# Nanobody mutations at the surface of spermidine N1-acetyltransferase

The target was spermidine N1-acetyltransferase from Bacillota: MITLRKLQLKDVPLMLEWMHDEEAKHIFQNNFAEIDDVAAKKFVENSFREDQQHFAIVDDQDDEYLGTISLKNIDLKNKNAEYAISTRKKARGTGANQKATESLLKYGFDKLQLHRIYLNVLSSNKRAISFYKKCGFIYEGKFKDHLFIDDRYQDLEWYAICKK

The starting nanobody, numbered sequentially along its chain, was: QVQLQESGGGLVQAGGSLRLSCAASGTTYTINEMGWYRQAPGKERELVASIVIVGATKYADSVKGRFTISRDNAKNTVYLQMNSLKPEDTAVYYCAVELLPYLRFDDEFDYWGQGTQVTVSS

This is the structural model for those sequences.
């Protein structure tokens, strides 16, 4: 069964796996290719800061790390936060990302009492956009030429779910 | 093994104030949610207030505006400031905590204190 837990130091080698994957260079602003094990360990140690909570997506049978799912920029006054998800290639097509997203949305809306959970994504990342729409995220707009990635300026699309 | 040390209960006149404290020790795991429950004689235990590590709070309707929950994350300690106390607030108050690594979605807590008596006289 897919579940969420706090990131642990044992997850670091598998976190580095997706961070160093060639695909990540083309879809993320952060320079993940140069993140080493020291930086990743520090991220794990600081993963539960006041405005951020980063979780490991795991299979509870073997506790194997499949990816990271997060609430960032948690704003308790305005009741919103930013969602992010990054997973290992082996998690694709297994339903793990959808189950993890459902669990995180329930956590954010019920436990944190948020009203709105939003994300951004490159317009070119059609696979991620299709996934977010399947999860119920609704398109809200586009920032043109907002990020410089892969030697070109790229559009950034915004999606959200608001608690009804 | 987690230990919860509650303090601050006692006898107080109606309209008075008390401050409950609960310090958690004996764990290296992150404590995500901390809360206070109460149980009056012959009644079921009810949530009074809870607070998540990022600061999100919940309150029972019966205590909103009178009670304030807060926490000191460095000390793993949760506080309940109880103002404008009424005789119906008389109960045993229990501290409870949720430990990571796993999230709970069932509004249950992993560890509970022994309780501290609050008695409000008219």
């Amino acid at each position: 069964m897919i579940t969420l837990r706090k990131l642990q130091l044992k997850d670091v080698p598998l976190m580095l796996e997706w961070m160093h994957d060639e695909e990540a260079k083309h879809i993320f602003q952060n320079n993940f290719a140069e993140i080493d094990d020291v930086a990743a360990k520090k991220f794990v140690e600081n993963s539960f800061r006041e405005d951020q909570q980063h979780f490991a997506i795991v299979d509870d049978q073997d506790d194997e790390y499949l990816g990271t799912i997060s609430l960032k920029n948690i704003d308790l006054k305005n009741k919103n936060a930013e969602y992010a998800i990054s997973t290992r290639k082996k998690a694709r097509g297994t339903g793990a990302n959808q189950k993890a997203t459902e669990s995180l949305l329930k956590y954010g809306f019920d436990k944190l009492q948020l009203h709105r959970i939003y994300l951004n994504v490159l317009s070119s990342n059609k696979r991620a956009i299709s996934f977010y729409k399947k999860c119920g995220f609704i398109y809200e707009g586009k920032f043109k030429d907002h990020l410089f990635i892969d030697d070109r300026y790229q559009d950034l699309e915004w999606y959200a779910i608001c608690k009804k | 093994q987690v230990q919860l040390q509650e303090s601050g209960g006692g006898l107080v006149q109606a309209g008075g104030s008390l401050r409950l404290s609960c310090a958690a020790s004996g764990t290296t795991y992150t404590i995500n949610e901390m809360g206070w429950y109460r149980q009056a004689p012959g009644k079921e235990r009810e949530l009074v207030a809870s607070i998540v590590i990022v600061g999100a709070t919940k309150y029972a309707d019966s205590v909103k505006g009178r009670f304030t929950i807060s926490r000191d994350n460095a000390k793993n300690t949760v506080y309940l400031q109880m103002n404008s106390l009424k005789p119906e607030d008389t109960a045993v108050y229990y501290c409870a905590v949720e430990l990571l690594p796993y999230l709970r979605f069932d509004d249950e807590f992993d560890y509970w204190g022994q309780g501290t008596q609050v008695t409000v006289s008219s």

All structures and binding effects here were computed from predicted models of the interface, not measured.

## CDR3 and CDR1 contacts

Round 1 introduced p.Pro101Arg/p.Tyr102Asn into CDR3, and the pair was predicted to diminish binding sharply. Pro101 had rested against target Arg5 and formed a backbone hydrogen bond with Lys6. Tyr102 had lain against target Thr3 and Arg5 and hydrogen-bonded to Asp63. The variant could not be placed reliably, so charge repulsion and loss of the ring both remained possible causes.

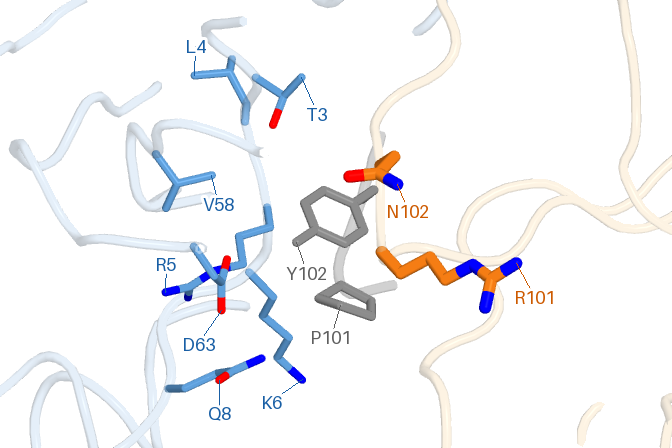
Close-up of p.Pro101Arg/p.Tyr102Asn near target Arg5, Lys6 and Asp63, with old side chains gray, new ones orange and target residues blue. Here and below, any dashes link polar atoms that lie close in one sampled model; the discussion ignores those that don't recur across predictions.

In round 2, p.Asn32Val in CDR1 gave an expected weaker binder. Asn32 had hydrogen-bonded to target Gln53 and Tyr107. The new binding mode was uncertain, but a short valine may have surrendered those bonds without reaching far enough to compensate.

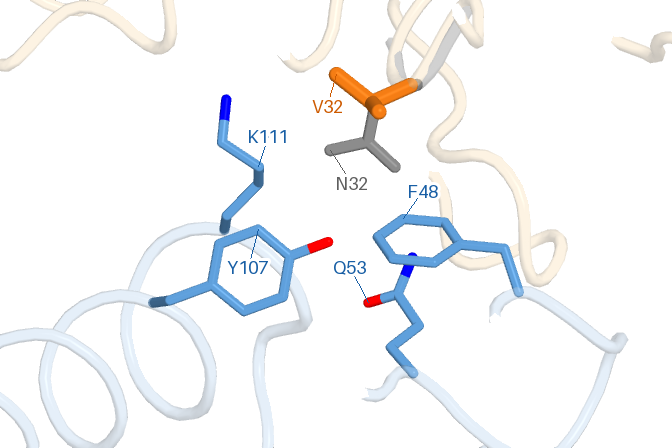
Close-up of p.Asn32Val, laid onto the earlier pose, with target Gln53 and Tyr107.

Round 3 tested p.Tyr102Phe, which was predicted to diminish binding greatly. Phenylalanine keeps the ring but lacks the hydroxyl. Although no dependable model emerged, the result suggested that the hydrogen bond to target Asp63 mattered.

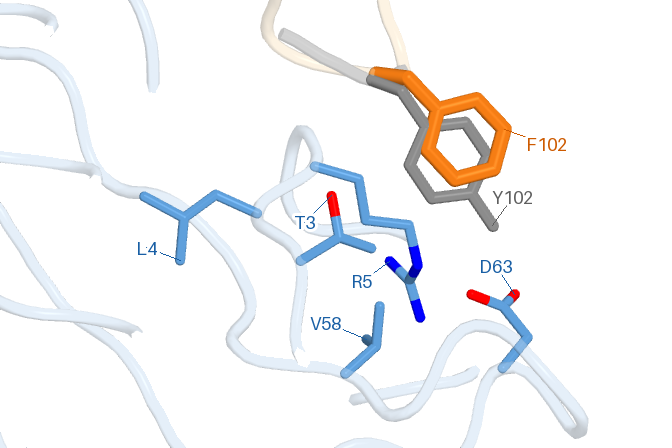
Close-up of p.Tyr102Phe with target Thr3, Arg5 and Asp63.

## The CDR2 edge and CDR3

With p.Thr57Asn in CDR2, round 4 produced an expected much weaker binder. Thr57 had only grazed target Gln113, and the variant's position was unresolved, so the contacts did not explain the loss.

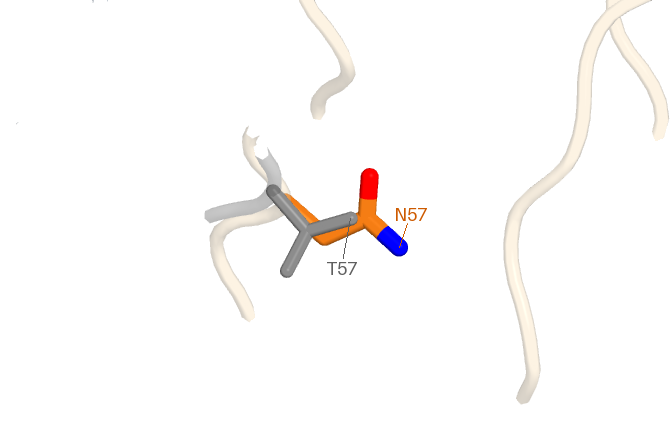
Close-up of p.Thr57Asn, with no target residue near enough to draw.

Round 5's p.Pro101Glu was predicted to boost binding, and the variant became the current lead. Glu101 only brushed target Arg5 and Lys6, giving up proline's closer contacts, though its negative charge may have suited this basic patch. Elsewhere, binder Thr30 gained a hydrogen bond to target Lys6, Leu100 met target Phe55, and Tyr102 met target Val58. Binder Asn32 and Lys58 each lost hydrogen bonding.

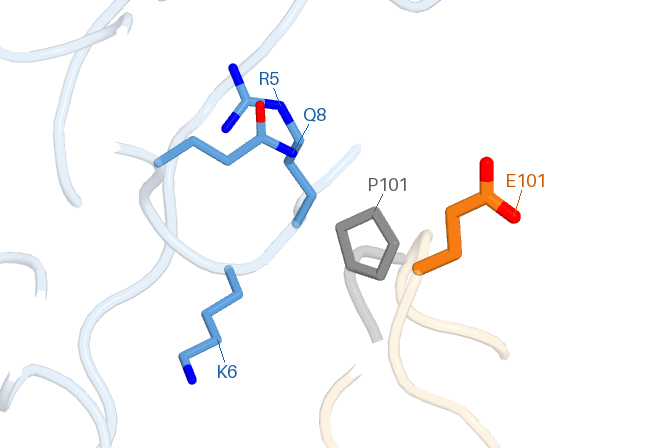
Close-up of p.Pro101Glu with target Arg5, Lys6 and Gln8.

Round 6 combined p.Thr57Ser/p.Leu103Phe, and predicted binding fell steeply. Thr57 was peripheral, whereas Leu103 in CDR3 had nestled against target Leu4, Phe55 and Tyr107, with a backbone hydrogen bond to Leu4. A ring might have crowded that site, but without a trustworthy model or separate tests, neither mutation could be blamed.

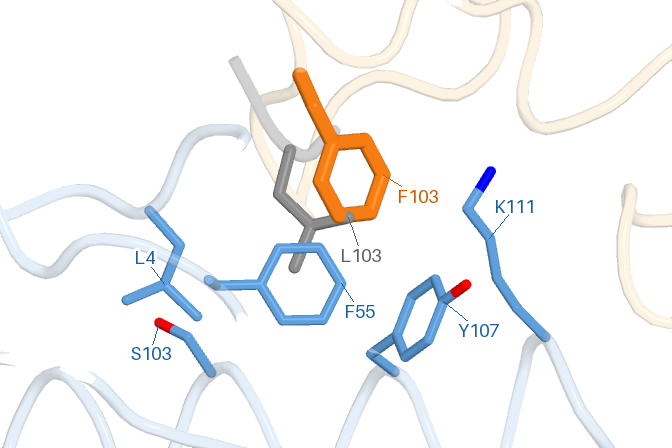
Close-up of p.Leu103Phe with target Leu4, Phe55 and Tyr107.

## CDR1 and CDR2 side chains

The round 7 variant, p.Asn32Leu/p.Val54Asn, was expected to be a far weaker binder than the current lead. Asn32 by then made only glancing contact with target Gln53 and Tyr107, while Val54 in CDR2 sat against target Gln53 and Leu112. The variant had no reliable placement. A polar amide may have suited the Leu112 surface poorly, though this round could not separate the mutations.

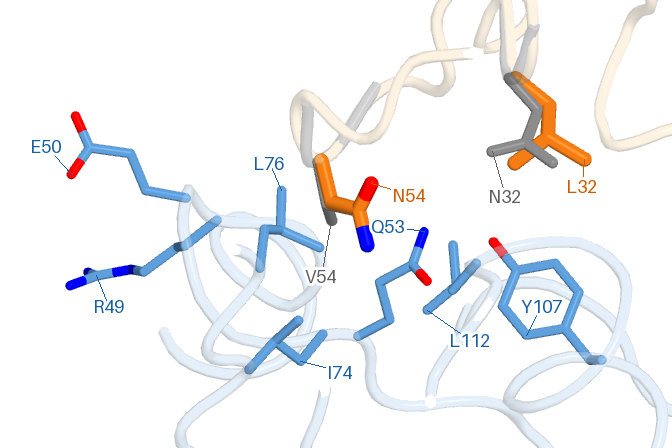
Close-up of p.Asn32Leu/p.Val54Asn, laid onto the earlier pose, with target Gln53, Tyr107 and Leu112.

In round 8, p.Glu33Arg in CDR1 was predicted to diminish binding severely. Glu33 had formed a salt bridge with target Lys111. Arg33 still touched that lysine but set positive charge beside positive charge, and binder Val52 lost its contact with it. Both changes plausibly hurt in this setting.

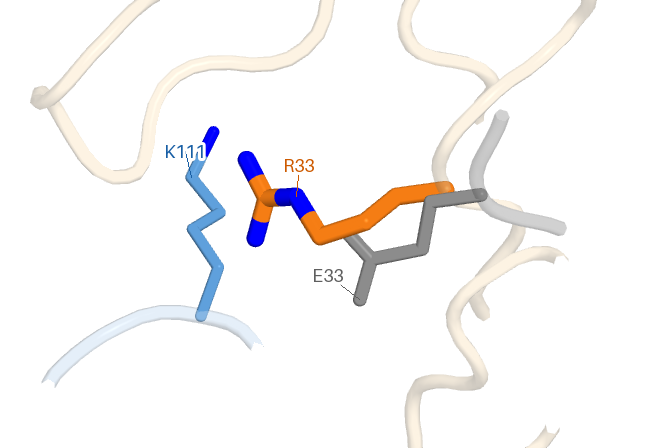
Close-up of p.Glu33Arg with target Lys111.

Round 9 paired p.Thr30Ser/p.Thr57Lys and left predicted binding about the same, so the current lead stayed. Where Thr30 in CDR1 had hydrogen-bonded to target Lys6, Ser30 kept a bond through the backbone. Lys57 replaced a faint contact with target Gln113 by a backbone hydrogen bond. Gains and losses elsewhere may have balanced: binder Asn32 regained its bond to target Gln53, for example, while Tyr102 left target Val58.

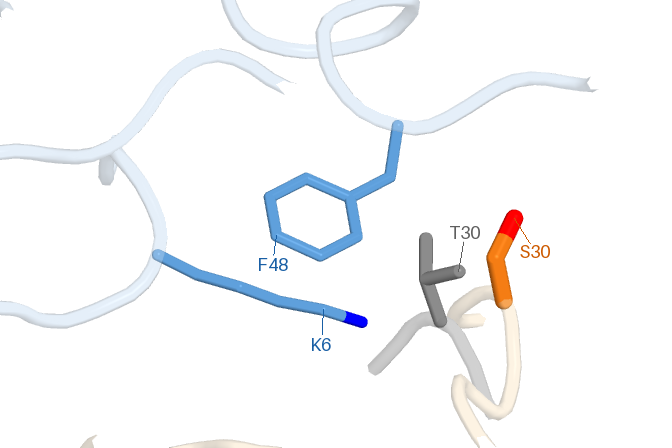
Close-up of p.Thr30Ser with target Lys6 and Phe48, the old binder laid onto the new pose.

For p.Ala56Gly in round 10, the prediction was a much weaker binder. The methyl group of this CDR2 alanine had touched target Leu76 and Leu112. The resulting complex was uncertain, but glycine probably removed a hydrophobic contact and may have loosened the loop.

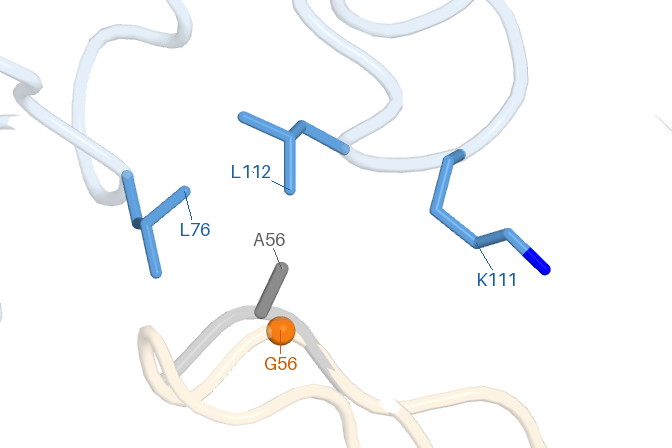
Close-up of p.Ala56Gly with target Leu76, Lys111 and Leu112.

## The hydrophobic residues of CDR3

Round 11 made p.Phe105Leu, an expected stronger binder that took over as the current lead. Like the phenylalanine, Leu105 lay against target Ser103, Lys106 and Tyr107, and binder Asp106 gained a backbone hydrogen bond to target Lys111. The smaller hydrophobic side chain may have let the loop settle better on this helix.

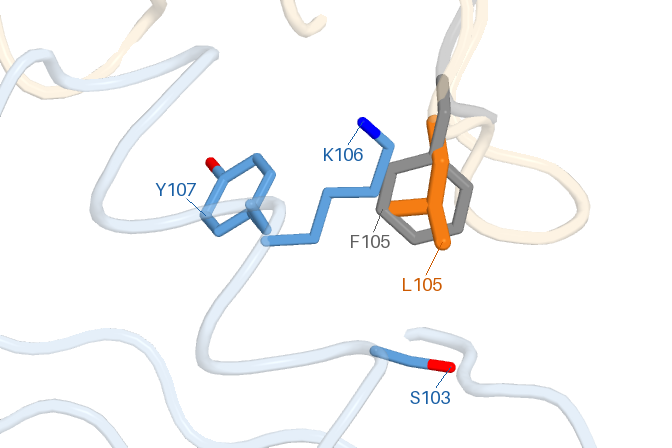
Close-up of p.Phe105Leu with target Ser103, Lys106 and Tyr107.

Round 12 brought p.Leu100Met, predicted to diminish binding. Leu100 had leaned on target Phe48. Met100 reached both Phe48 and Phe55, while binder Tyr102 lost contact with target Asp60. These shifts did not clearly explain the decline, although methionine's flexibility could have been a cost.

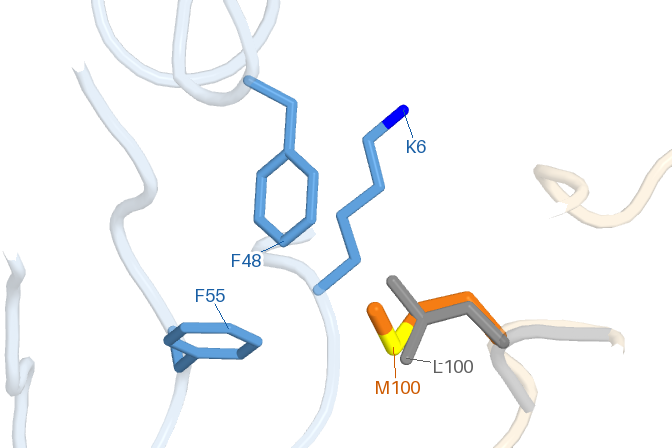
Close-up of p.Leu100Met with target Lys6, Phe48 and Phe55.

## Around target Tyr107 and Lys111

Round 13 tested p.Asn32Leu alone, which was predicted to boost binding and became the current lead. Asn32 had merely skimmed target Gln53 and Tyr107, whereas Leu32 fitted against Tyr107 and Lys111. This apparently outweighed losses elsewhere, including binder Asp106's backbone bond. Leucine reaches farther than the valine of round 2, and it replaced an asparagine that was no longer hydrogen-bonding. The result also cast suspicion on p.Val54Asn in round 7, although the background differed.

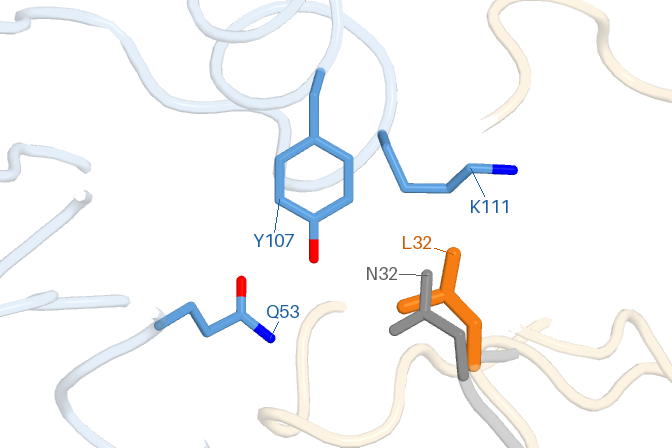
Close-up of p.Asn32Leu with target Gln53, Tyr107 and Lys111.

In round 14, p.Val52Glu/p.Leu105Glu yielded an expected far weaker binder. Val52 in CDR2 had rested on target Lys111 and Leu112, and Leu105 on target Ser103 and Lys106. The glutamates hardly reached Lys111 and Lys106, respectively, and formed no salt bridges. Lost hydrophobic contact was a likely cause, with each mutation's share unknown.

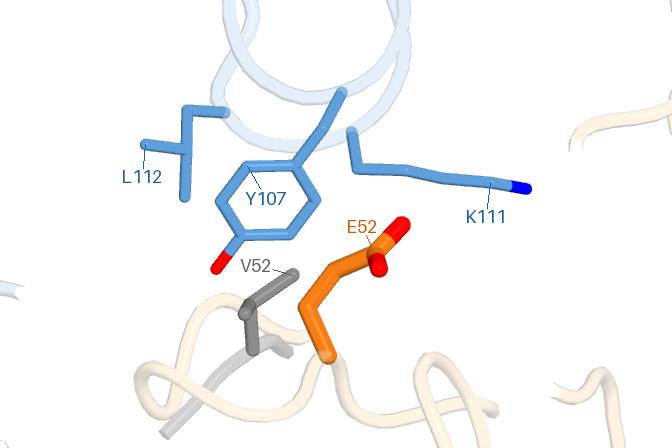
Close-up of p.Val52Glu with target Tyr107, Lys111 and Leu112.

Round 15 joined p.Glu33Arg/p.Val52Phe, and the pair was predicted to boost binding, making it the current lead. Arg33 again exchanged a salt bridge for like charge near target Lys111. Phe52 kept valine's contacts with Lys111 and Leu112 and added target Tyr107. Binder Val54 shifted from target Gln53 to Ile74, and Ala56 left target Leu76. Given round 8, the larger ring may have offset the repulsion, but Phe52 was never tested alone and the current lead had changed since then.

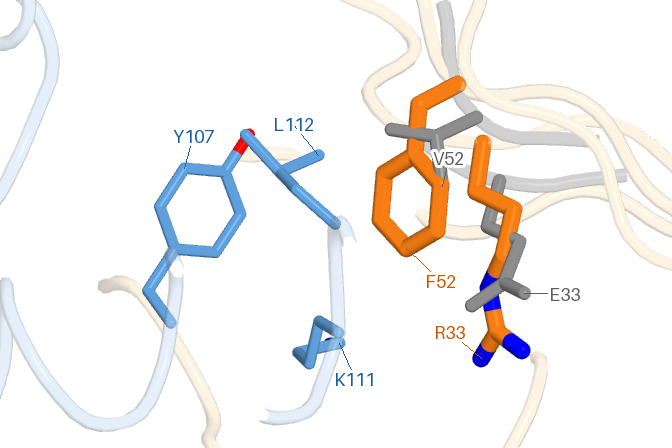
Close-up of p.Glu33Arg/p.Val52Phe with target Tyr107, Lys111 and Leu112.

## The interface as a whole

The best design carried p.Asn32Leu/p.Glu33Arg/p.Val52Phe/p.Pro101Glu/p.Phe105Leu. Its interface was modelled with confidence, and it was expected to be a far stronger binder than the starting nanobody.

Its sequence was: QVQLQESGGGLVQAGGSLRLSCAASGTTYTILRMGWYRQAPGKERELVASIFIVGATKYADSVKGRFTISRDNAKNTVYLQMNSLKPEDTAVYYCAVELLEYLRLDDEFDYWGQGTQVTVSS

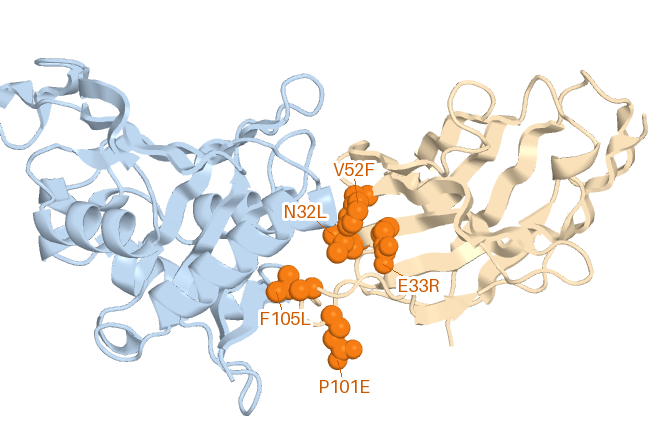
The final complex, with the target pale blue, the binder pale orange and side chains that differ from the start as orange spheres.

The predictions favored hydrophobic cover for target Tyr107, Lys111 and Leu112. Binder Leu32, Phe52, Leu103 and Leu105 gathered around Tyr107, while Phe52, Val54 and Ala56 covered Leu112. Size mattered: leucine was preferred to phenylalanine at binder position 105 and to methionine at 100, which faced target Phe48 and Phe55.

Along the target's N-terminal strand, they favored Tyr102 with its bond to target Asp63, the backbone pairing of Leu103 with target Leu4, and glutamate at binder position 101. Binder Thr30 hydrogen-bonded to target Lys6, and Glu98 kept a salt bridge to target Lys111.

They disfavored removing Tyr102's hydroxyl or Ala56's methyl, and placing valine at position 32 or asparagine at 57. Combinations that put polar or charged side chains at the hydrophobic positions 52, 54 and 105 also fared badly. Arginine at 33 was favored only in a design that also carried Phe52, so the predictions supported keeping those two together.